The target was an agglutinin C-terminal domain-containing protein from a Poribacteria bacterium, and the sequence used may represent a single domain of it. Its site combined nonpolar and aromatic side chains, several on strands, with neighbouring loops and helices that supplied acidic groups. The binder was a 91-residue minibinder. All structures and binding outcomes described here were predicted by computation, and none was measured in an assay.

Target sequence: MPKVKYWDVWRSVRDTKQQFSNRQVQDALKASGLSKLQGLPLDNTYWGVSLETWQLILAYNGTDKKRYVKDTFDCDNFAILFAGSVADKFSINGAGIVIDYSGGHAYSALLVATENGLAFATIEPQNDQFVIKMDGMYDAEFGFIMLA

Starting binder sequence: GKEIRRLVQFFEIMMKLLDNVKSKKDFRKAFKAVFKAFKKFASFLEKLRRKKNSDDSGDSSEDFDFAKREFKLFMLLFMFKMLRKFKKLNR

Predicted starting complex, target first:
Amino acid sequence: MPKVKYWDVWRSVRDTKQQFSNRQVQDALKASGLSKLQGLPLDNTYWGVSLETWQLILAYNGTDKKRYVKDTFDCDNFAILFAGSVADKFSINGAGIVIDYSGGHAYSALLVATENGLAFATIEPQNDQFVIKMDGMYDAEFGFIMLA
Amino acid sequence: GKEIRRLVQFFEIMMKLLDNVKSKKDFRKAFKAVFKAFKKFASFLEKLRRKKNSDDSGDSSEDFDFAKREFKLFMLLFMFKMLRKFKKLNR
């Protein structure tokens, strides 16, 4: 039996997604650990979901990943695949791609709807783990962030 | 249309910028120029969107949506090319 079913995740997305303006996204980026990255959010609105919903998405994605791991060879492929998977499966643009030049690495940024507004979370899409300390390959000193 | 032609010209300019990067110092200058160029092209697309909306022509928005999607895809792929270039310059 799969532990996390697609429909349960889909309903959690539907129930917790929130709309944020382009300005709210830019302000949240400036307040985050990704504030030194250059980004160009092109849409007027963005969708974030709660942290709990992101945890469900990551748990579901990890189950699905068992079937595709051998086809993914480097960090940019994982970041692209994760963002595409979220858009394809859940129709939200809240999974962004970070290209961290100073860290020499690419990974994911998530738009998190919180009680206090929009926040960013950083994950390593190869293992679906949140990045807590922004140093080393995640130092985010110089790079680009792509938001859908 | 005009949107697609401008996008192709933009591709050509951006690829020339990348070809001229030979050192780490050049890379940071190129990154600033690349991002500035992305901002200018995004502003161009926004002007076209506003012009189309005010026209009341009722024509399809499919051309604008296509150009915007292709621009997003180009930005992503180009910035990954920049990452690979930066890694080579560090070797």

In the starting model, the binder's second helix lay against target Gln38 to Leu40, Tyr101 and Phe142 to Phe144. Its third helix stretched from target Leu42 and Asp43, across Met146, Ile99 and Tyr101, to Asp76 and Gly104. Each round altered the running best, which was initially this starting design.

## Round 1: Lys87→Arg

Binder Lys87, on the third helix, packed against target Gly104 and hydrogen-bonded to its backbone. Once Lys87→Arg was introduced, the predicted interaction with the target weakened, and the starting design was retained.

Arginine kept the hydrogen bond but, in this model, not the packing. Its broad guanidinium group may have suited the spot less well than lysine's compact amine, although so small a change in contacts offered little explanation.

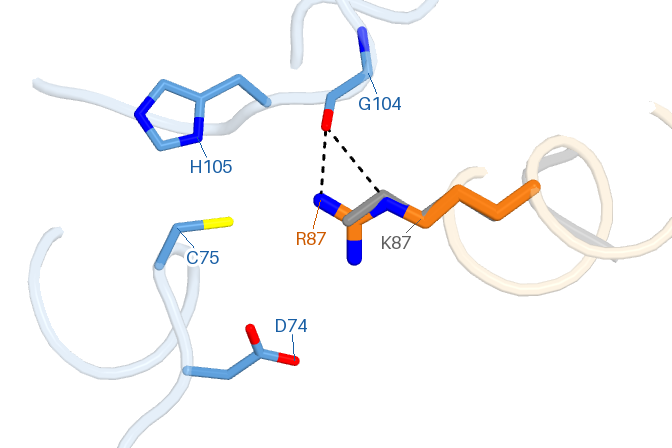
Lys87→Arg beside target Asp74, Cys75, Gly104 and His105, with the old side chain in gray, the new one in orange and the target's residues in blue. Here and below, any dashes link polar atoms that lie close in one sampled model; only those that persist from model to model count as bonds in the text.

## Round 2: Phe35→Val and Met79→Asn

Binder Phe35, on the second helix, touched target Gln38, Gly39, Leu40 and Phe144. Binder Met79, on the third, packed against target Tyr101 and Phe144 and made a backbone hydrogen bond to Tyr101. Computationally, the binder carrying Phe35→Val and Met79→Asn bound more favorably than the running best, and both substitutions were carried forward.

Val35 touched only Gln38, while Asn79 lay against Ile99 and Phe144 and hydrogen-bonded to Tyr101. Binder Val34 now reached target Phe144, and binder Phe38 reached target Gln38 and Gly39, though a few contacts elsewhere lapsed. The smaller valine may have let its neighbours settle onto the target, and the asparagine amide may have suited the partly polar tyrosine. Neither substitution was tested alone, so the credit belonged to the pair.

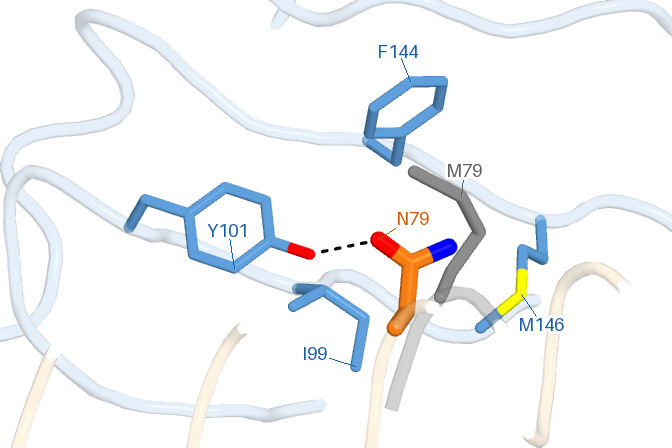
Met79→Asn among target Ile99, Tyr101, Phe144 and Met146.

## Round 3: Met75→Ile

In the running best, binder Met75 on the third helix rested against target Phe144. There was reason to expect that Met75→Ile would make binding much weaker, and it was not adopted.

Isoleucine touched target Met146 instead. Despite some new contacts elsewhere, binder Leu45 and Glu46 lost target Leu40, and binder Phe38 lost target Gln38. Methionine's long, flexible, nonpolar chain probably reached the aromatic ring in a way that a shorter, β-branched residue could not.

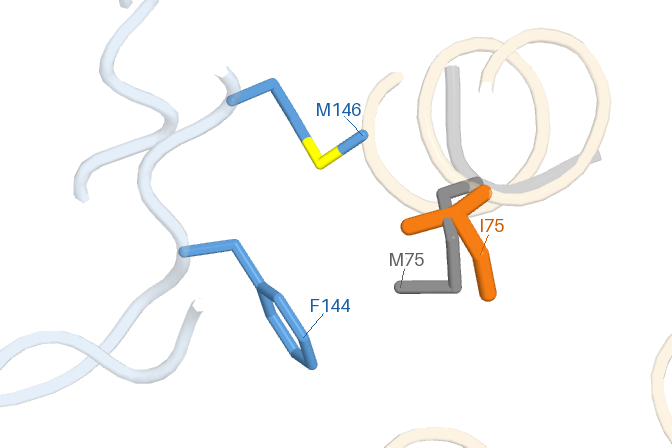
Met75→Ile near target Phe144 and Met146.

## Round 4: Leu45→Ala

Binder Leu45, on the second helix, packed against Leu40 and Leu42 in a target loop. Computed against the running best, the outcome of Leu45→Ala was strongly negative for binding, so leucine stayed.

Alanine only grazed the two target leucines, and binder Glu46 also lost its contact with Leu40. A single methyl group was presumably too small to cover this nonpolar patch and shield it from water.

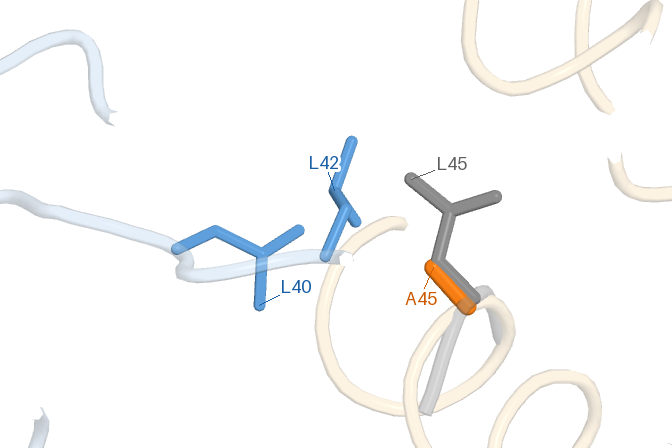
Leu45→Ala opposite target Leu40 and Leu42.

## Round 5: Asn90→Lys

Binder Asn90 sat in a loop at the end of the chain and had no lasting contact with the target. The Asn90→Lys variant gained predicted affinity and became the running best.

Lysine made no persistent contact either, though binder Leu83 now touched target His105. The added positive charge might have favored the acidic site from a distance, but the contacts did not establish a cause.

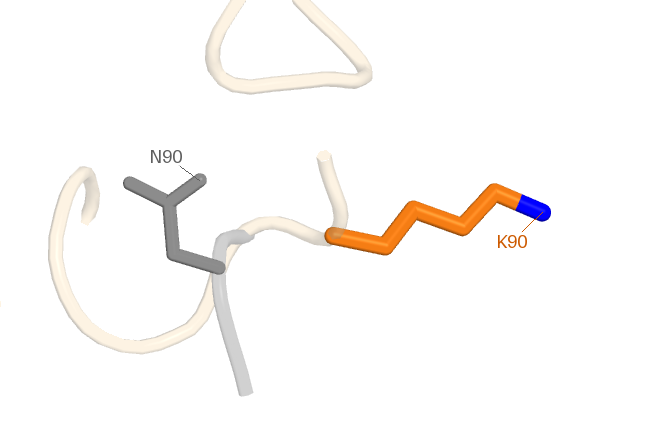
Asn90→Lys, with no target residue near enough to be drawn.

## Round 6: Glu46→Phe

Binder Glu46, on the second helix, leaned on target Leu40. When Glu46→Phe was introduced, the modelled complex was about as tight as before, and the running best was left unchanged.

Phenylalanine also packed against Leu40. Binder Phe38 gained a contact with that leucine, but binder Leu45 lost its own, and binder Arg49 parted from target Asn22. The ring appeared to redistribute the packing without adding to it.

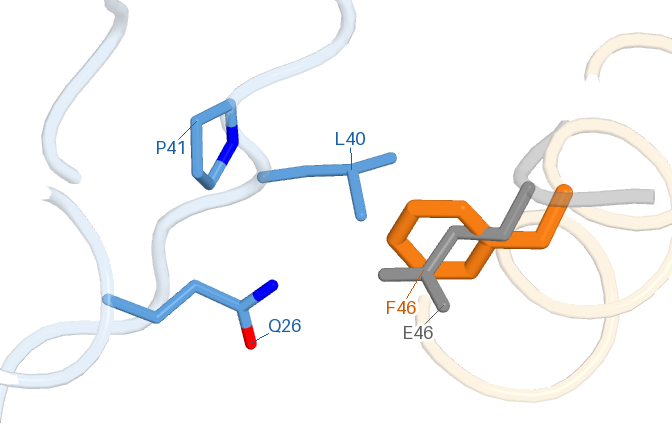
Glu46→Phe near target Gln26, Leu40 and Pro41.

## Round 7: Phe31→His

Binder Phe31, on the second helix, lay among target Tyr101, Phe142, Gly143 and Phe144. Once Phe31→His was introduced, the computed interaction weakened sharply, and the substitution was set aside.

Histidine still touched all three aromatic residues and lost only Gly143. Its smaller, polar ring probably filled the space less completely and was costlier to withdraw from water. Similar contacts did not imply equally suitable chemistry.

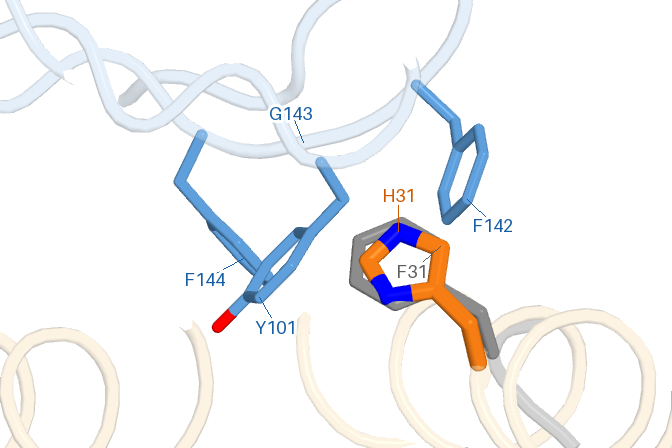
Phe31→His among target Tyr101, Phe142, Gly143 and Phe144.

## Round 8: Phe31→His and Met75→Glu

Binder Phe31 and Met75 both touched target Phe144, from different helices, and Phe31 also met Tyr101, Phe142 and Gly143. In the computation, the binder carrying Phe31→His and Met75→Glu bound far less favorably than the running best, and neither substitution was kept.

No reliable binding arrangement emerged, so new contacts could not be assigned. Two polar groups around one aromatic patch plausibly disrupted it. Histidine had already been damaging alone, however, and this round could not reveal glutamate's share.

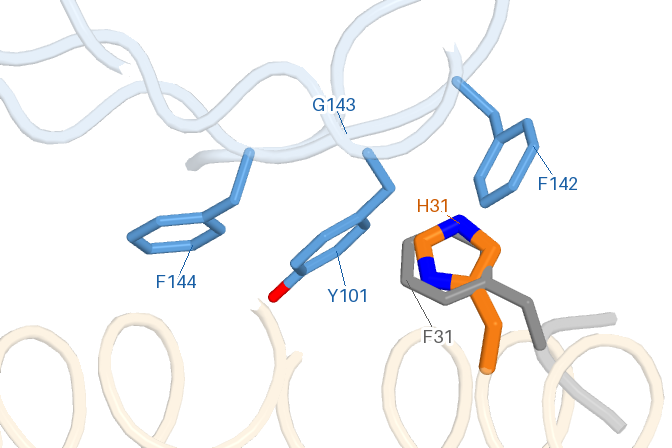
Phe31→His, one of the two substitutions, with target Tyr101, Phe142, Gly143 and Phe144.

## Round 9: Lys24→Met

Binder Lys24, on the second helix, had no regular partner on the target. The predictions gave reason to expect much weaker binding with Lys24→Met, and lysine was retained.

Methionine likewise made no sustained contact. Binder Phe86 gained target Gly104 and binder Leu45 lost target Leu40, changes that hardly accounted for so large an effect. The lost positive charge, or an effect on the binder's own helix, may have mattered.

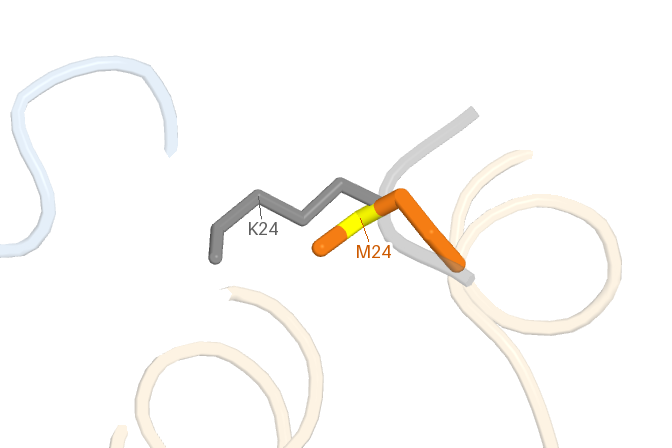
Lys24→Met, with no target residue within drawing range.

## Round 10: Phe27→Leu

Binder Phe27, on the second helix, packed against target Tyr101 and Phe142. Relative to the running best, the computed outcome of Phe27→Leu was heavily negative for binding, and it went no further.

Leucine reached only Phe142. On the third helix, binder Phe86 lost target Phe142 and binder Lys87 lost its packing on target Gly104. Nonpolar character alone seemed insufficient where a broad ring had spanned two aromatic partners.

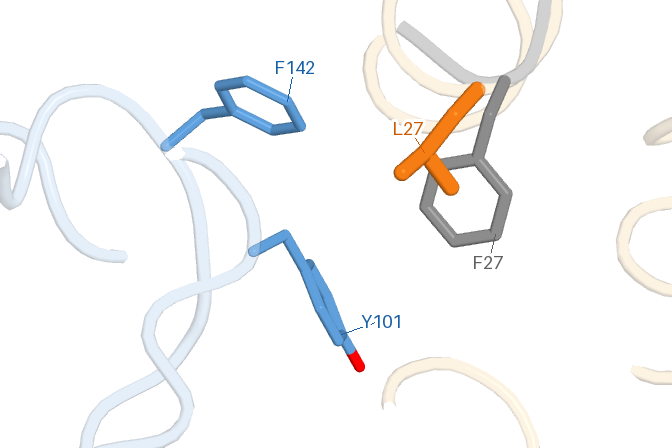
Phe27→Leu beside target Tyr101 and Phe142.

## Round 11: Leu76→Arg and Lys87→Arg

On the binder's third helix, Leu76 packed against target Ile80 and Met146, while Lys87 by now formed a salt bridge with target Asp74 and touched Gly104. The variant with Leu76→Arg and Lys87→Arg lost a great deal of predicted affinity, and the running best stood.

Arg76 kept Met146 but lost Ile80. Arg87 preserved both of lysine's contacts and added a hydrogen bond to the Gly104 backbone. Suspicion therefore fell on the charge placed among nonpolar residues at position 76, though the pair could not separate the two effects.

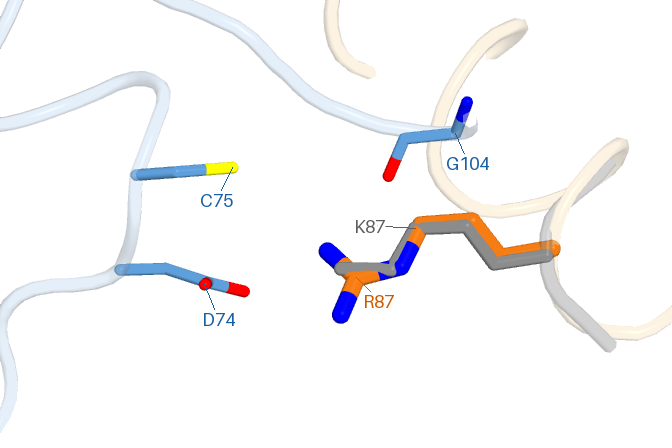
Lys87→Arg, one of the two substitutions, near target Asp74, Cys75 and Gly104.

## Round 12: Met75→Glu

Binder Met75, which rested on target Phe144, was now changed to glutamate alone. When Met75→Glu was introduced, the predicted complex was much weaker, so methionine remained.

Like isoleucine, glutamate touched Met146 instead of Phe144, and the same second-helix contacts with target Gln38 and Leu40 disappeared. A salt bridge gained between binder Lys72 and target Asp43 did not compensate. The shared pattern suggested that reaching Phe144 helped to seat both helices, with a carboxylate probably an added liability on this nonpolar surface.

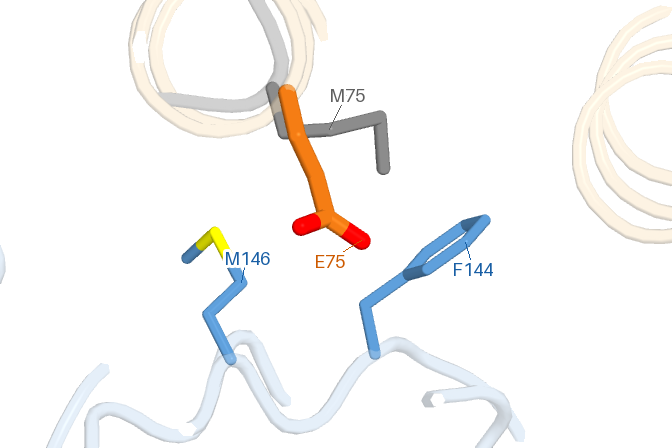
Met75→Glu near target Phe144 and Met146.

## Round 13: Leu76→Arg

Binder Leu76, in contact with target Ile80 and Met146, was next replaced on its own. Once Leu76→Arg was introduced, the modelled interaction weakened greatly, and the substitution was discarded.

Arginine again held only Met146 and formed no salt bridge, while several packing contacts elsewhere were lost. This substitution thus sufficed for a loss of the kind seen in round 11, probably because it put an unpaired charge against nonpolar side chains.

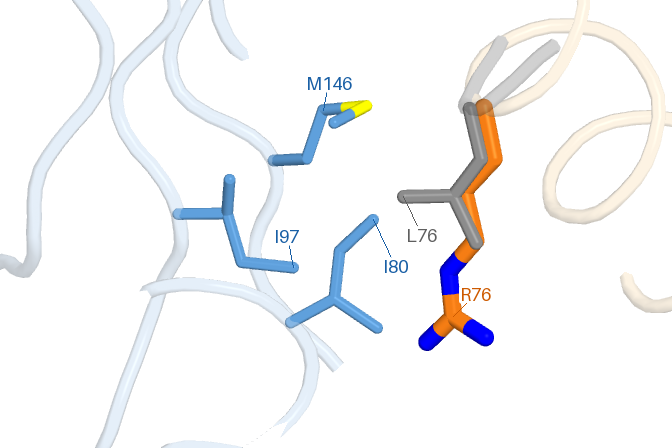
Leu76→Arg with target Ile80, Ile97 and Met146.

## Round 14: Phe38→Leu

Binder Phe38, on the second helix, covered target Gln38, Gly39 and Phe144. Computationally, the binder carrying Phe38→Leu bound less favorably than the running best and did not replace it.

Leucine kept Phe144 but exchanged Gln38 and Gly39 for target Leu40, which binder Leu45 and Glu46 no longer touched. A flat ring probably lay better over the backbone that glycine leaves exposed.

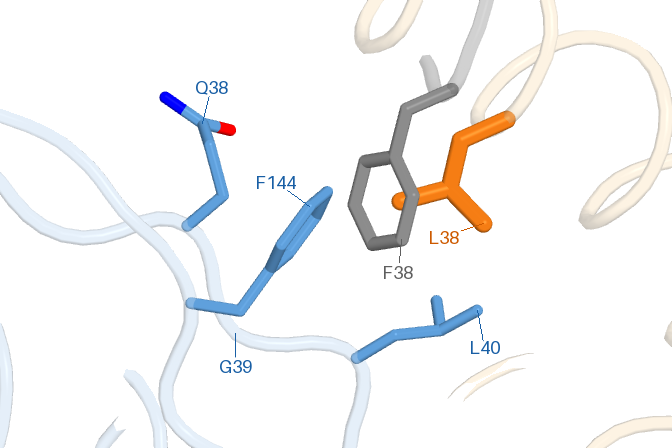
Phe38→Leu among target Gln38, Gly39, Leu40 and Phe144.

## Round 15: Leu83→Tyr

Binder Leu83, on the third helix, nestled against target Ile99, Tyr101, Gly104 and His105. There were grounds to expect that Leu83→Tyr would make binding far weaker, and leucine was kept.

Tyrosine retained all four partners, added target Cys75 and Asp76, and hydrogen-bonded to the Gly104 backbone. Yet binder Met82 lost target Tyr101, and binder Phe86 lost target Phe142. The larger ring may have overfilled the space and pushed its neighbours away, outweighing its own new contacts.

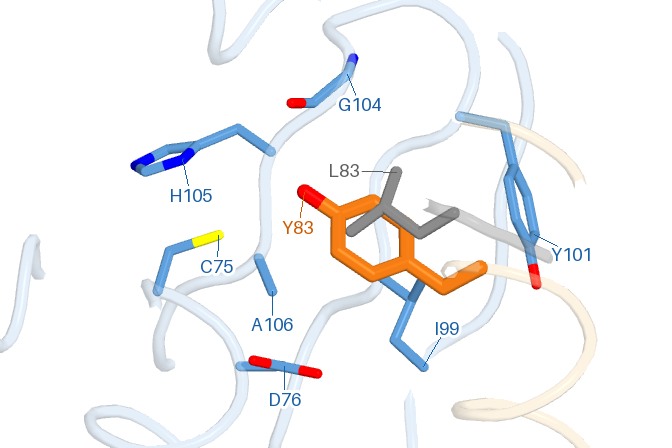
Leu83→Tyr surrounded by target Cys75, Asp76, Ile99, Tyr101, Gly104, His105 and Ala106.

## Round 16: Arg84→Ala

Binder Arg84, on the third helix, formed a salt bridge with target Asp76. Computed against the running best, Arg84→Ala was negative for binding and was not carried forward.

Alanine had no enduring contact with the target, and the rest of the interface was unchanged. The missing charge pair was the likeliest cause.

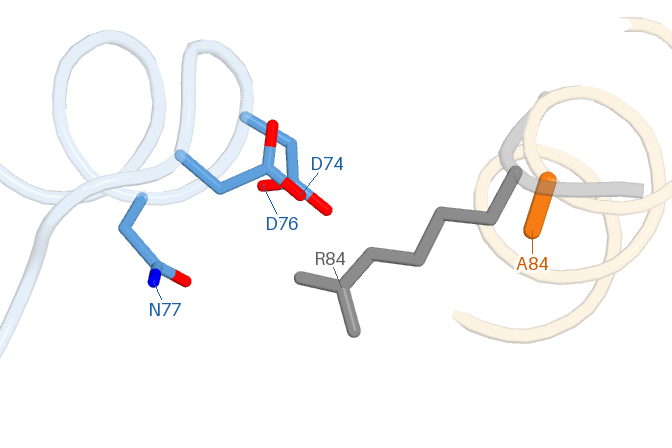
Arg84→Ala near target Asp74, Asp76 and Asn77.

## The resulting design

The best design overall was that of round 5, carrying Phe35→Val, Met79→Asn and Asn90→Lys. It was predicted to bind far better than the starting design, and its interface was modelled with confidence.

Final binder sequence: GKEIRRLVQFFEIMMKLLDNVKSKKDFRKAFKAVVKAFKKFASFLEKLRRKKNSDDSGDSSEDFDFAKREFKLFMLLFNFKMLRKFKKLKR

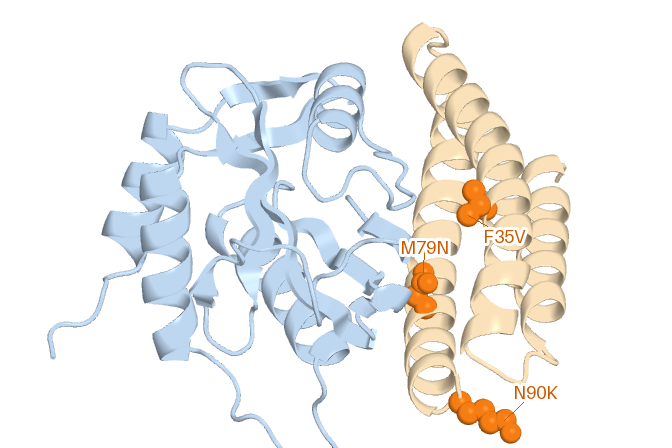
The whole final complex, with the target in pale blue, the binder in pale orange and the side chains that differ from the start as orange spheres.

## What the target asked of a binder

The predictions favored closely fitted nonpolar packing around target Tyr101, Phe142 and Phe144. In the binder, this meant phenylalanine at positions 27, 31 and 38 and a flexible methionine at 75. Leucine was preferred at 45 against target Leu40 and Leu42, at 76 against target Ile80 and Met146, and at 83 beside target Ile99 and Tyr101. Binder Val35 and Asn79 were favored as a pair, while position 46 accepted either glutamate or phenylalanine.

Positive charge was favored toward the acidic edge, with binder Arg84 facing target Asp76 and binder Lys87, in preference to arginine, near target Asp74. Lysine was also preferred at binder positions 24 and 90, for reasons the contacts left open.

The predictions argued against polar or charged replacements at binder positions 31, 75 and 76, smaller side chains at 27, 38 and 45, β-branched isoleucine at 75, and a bulky ring at 83, even one that added contacts.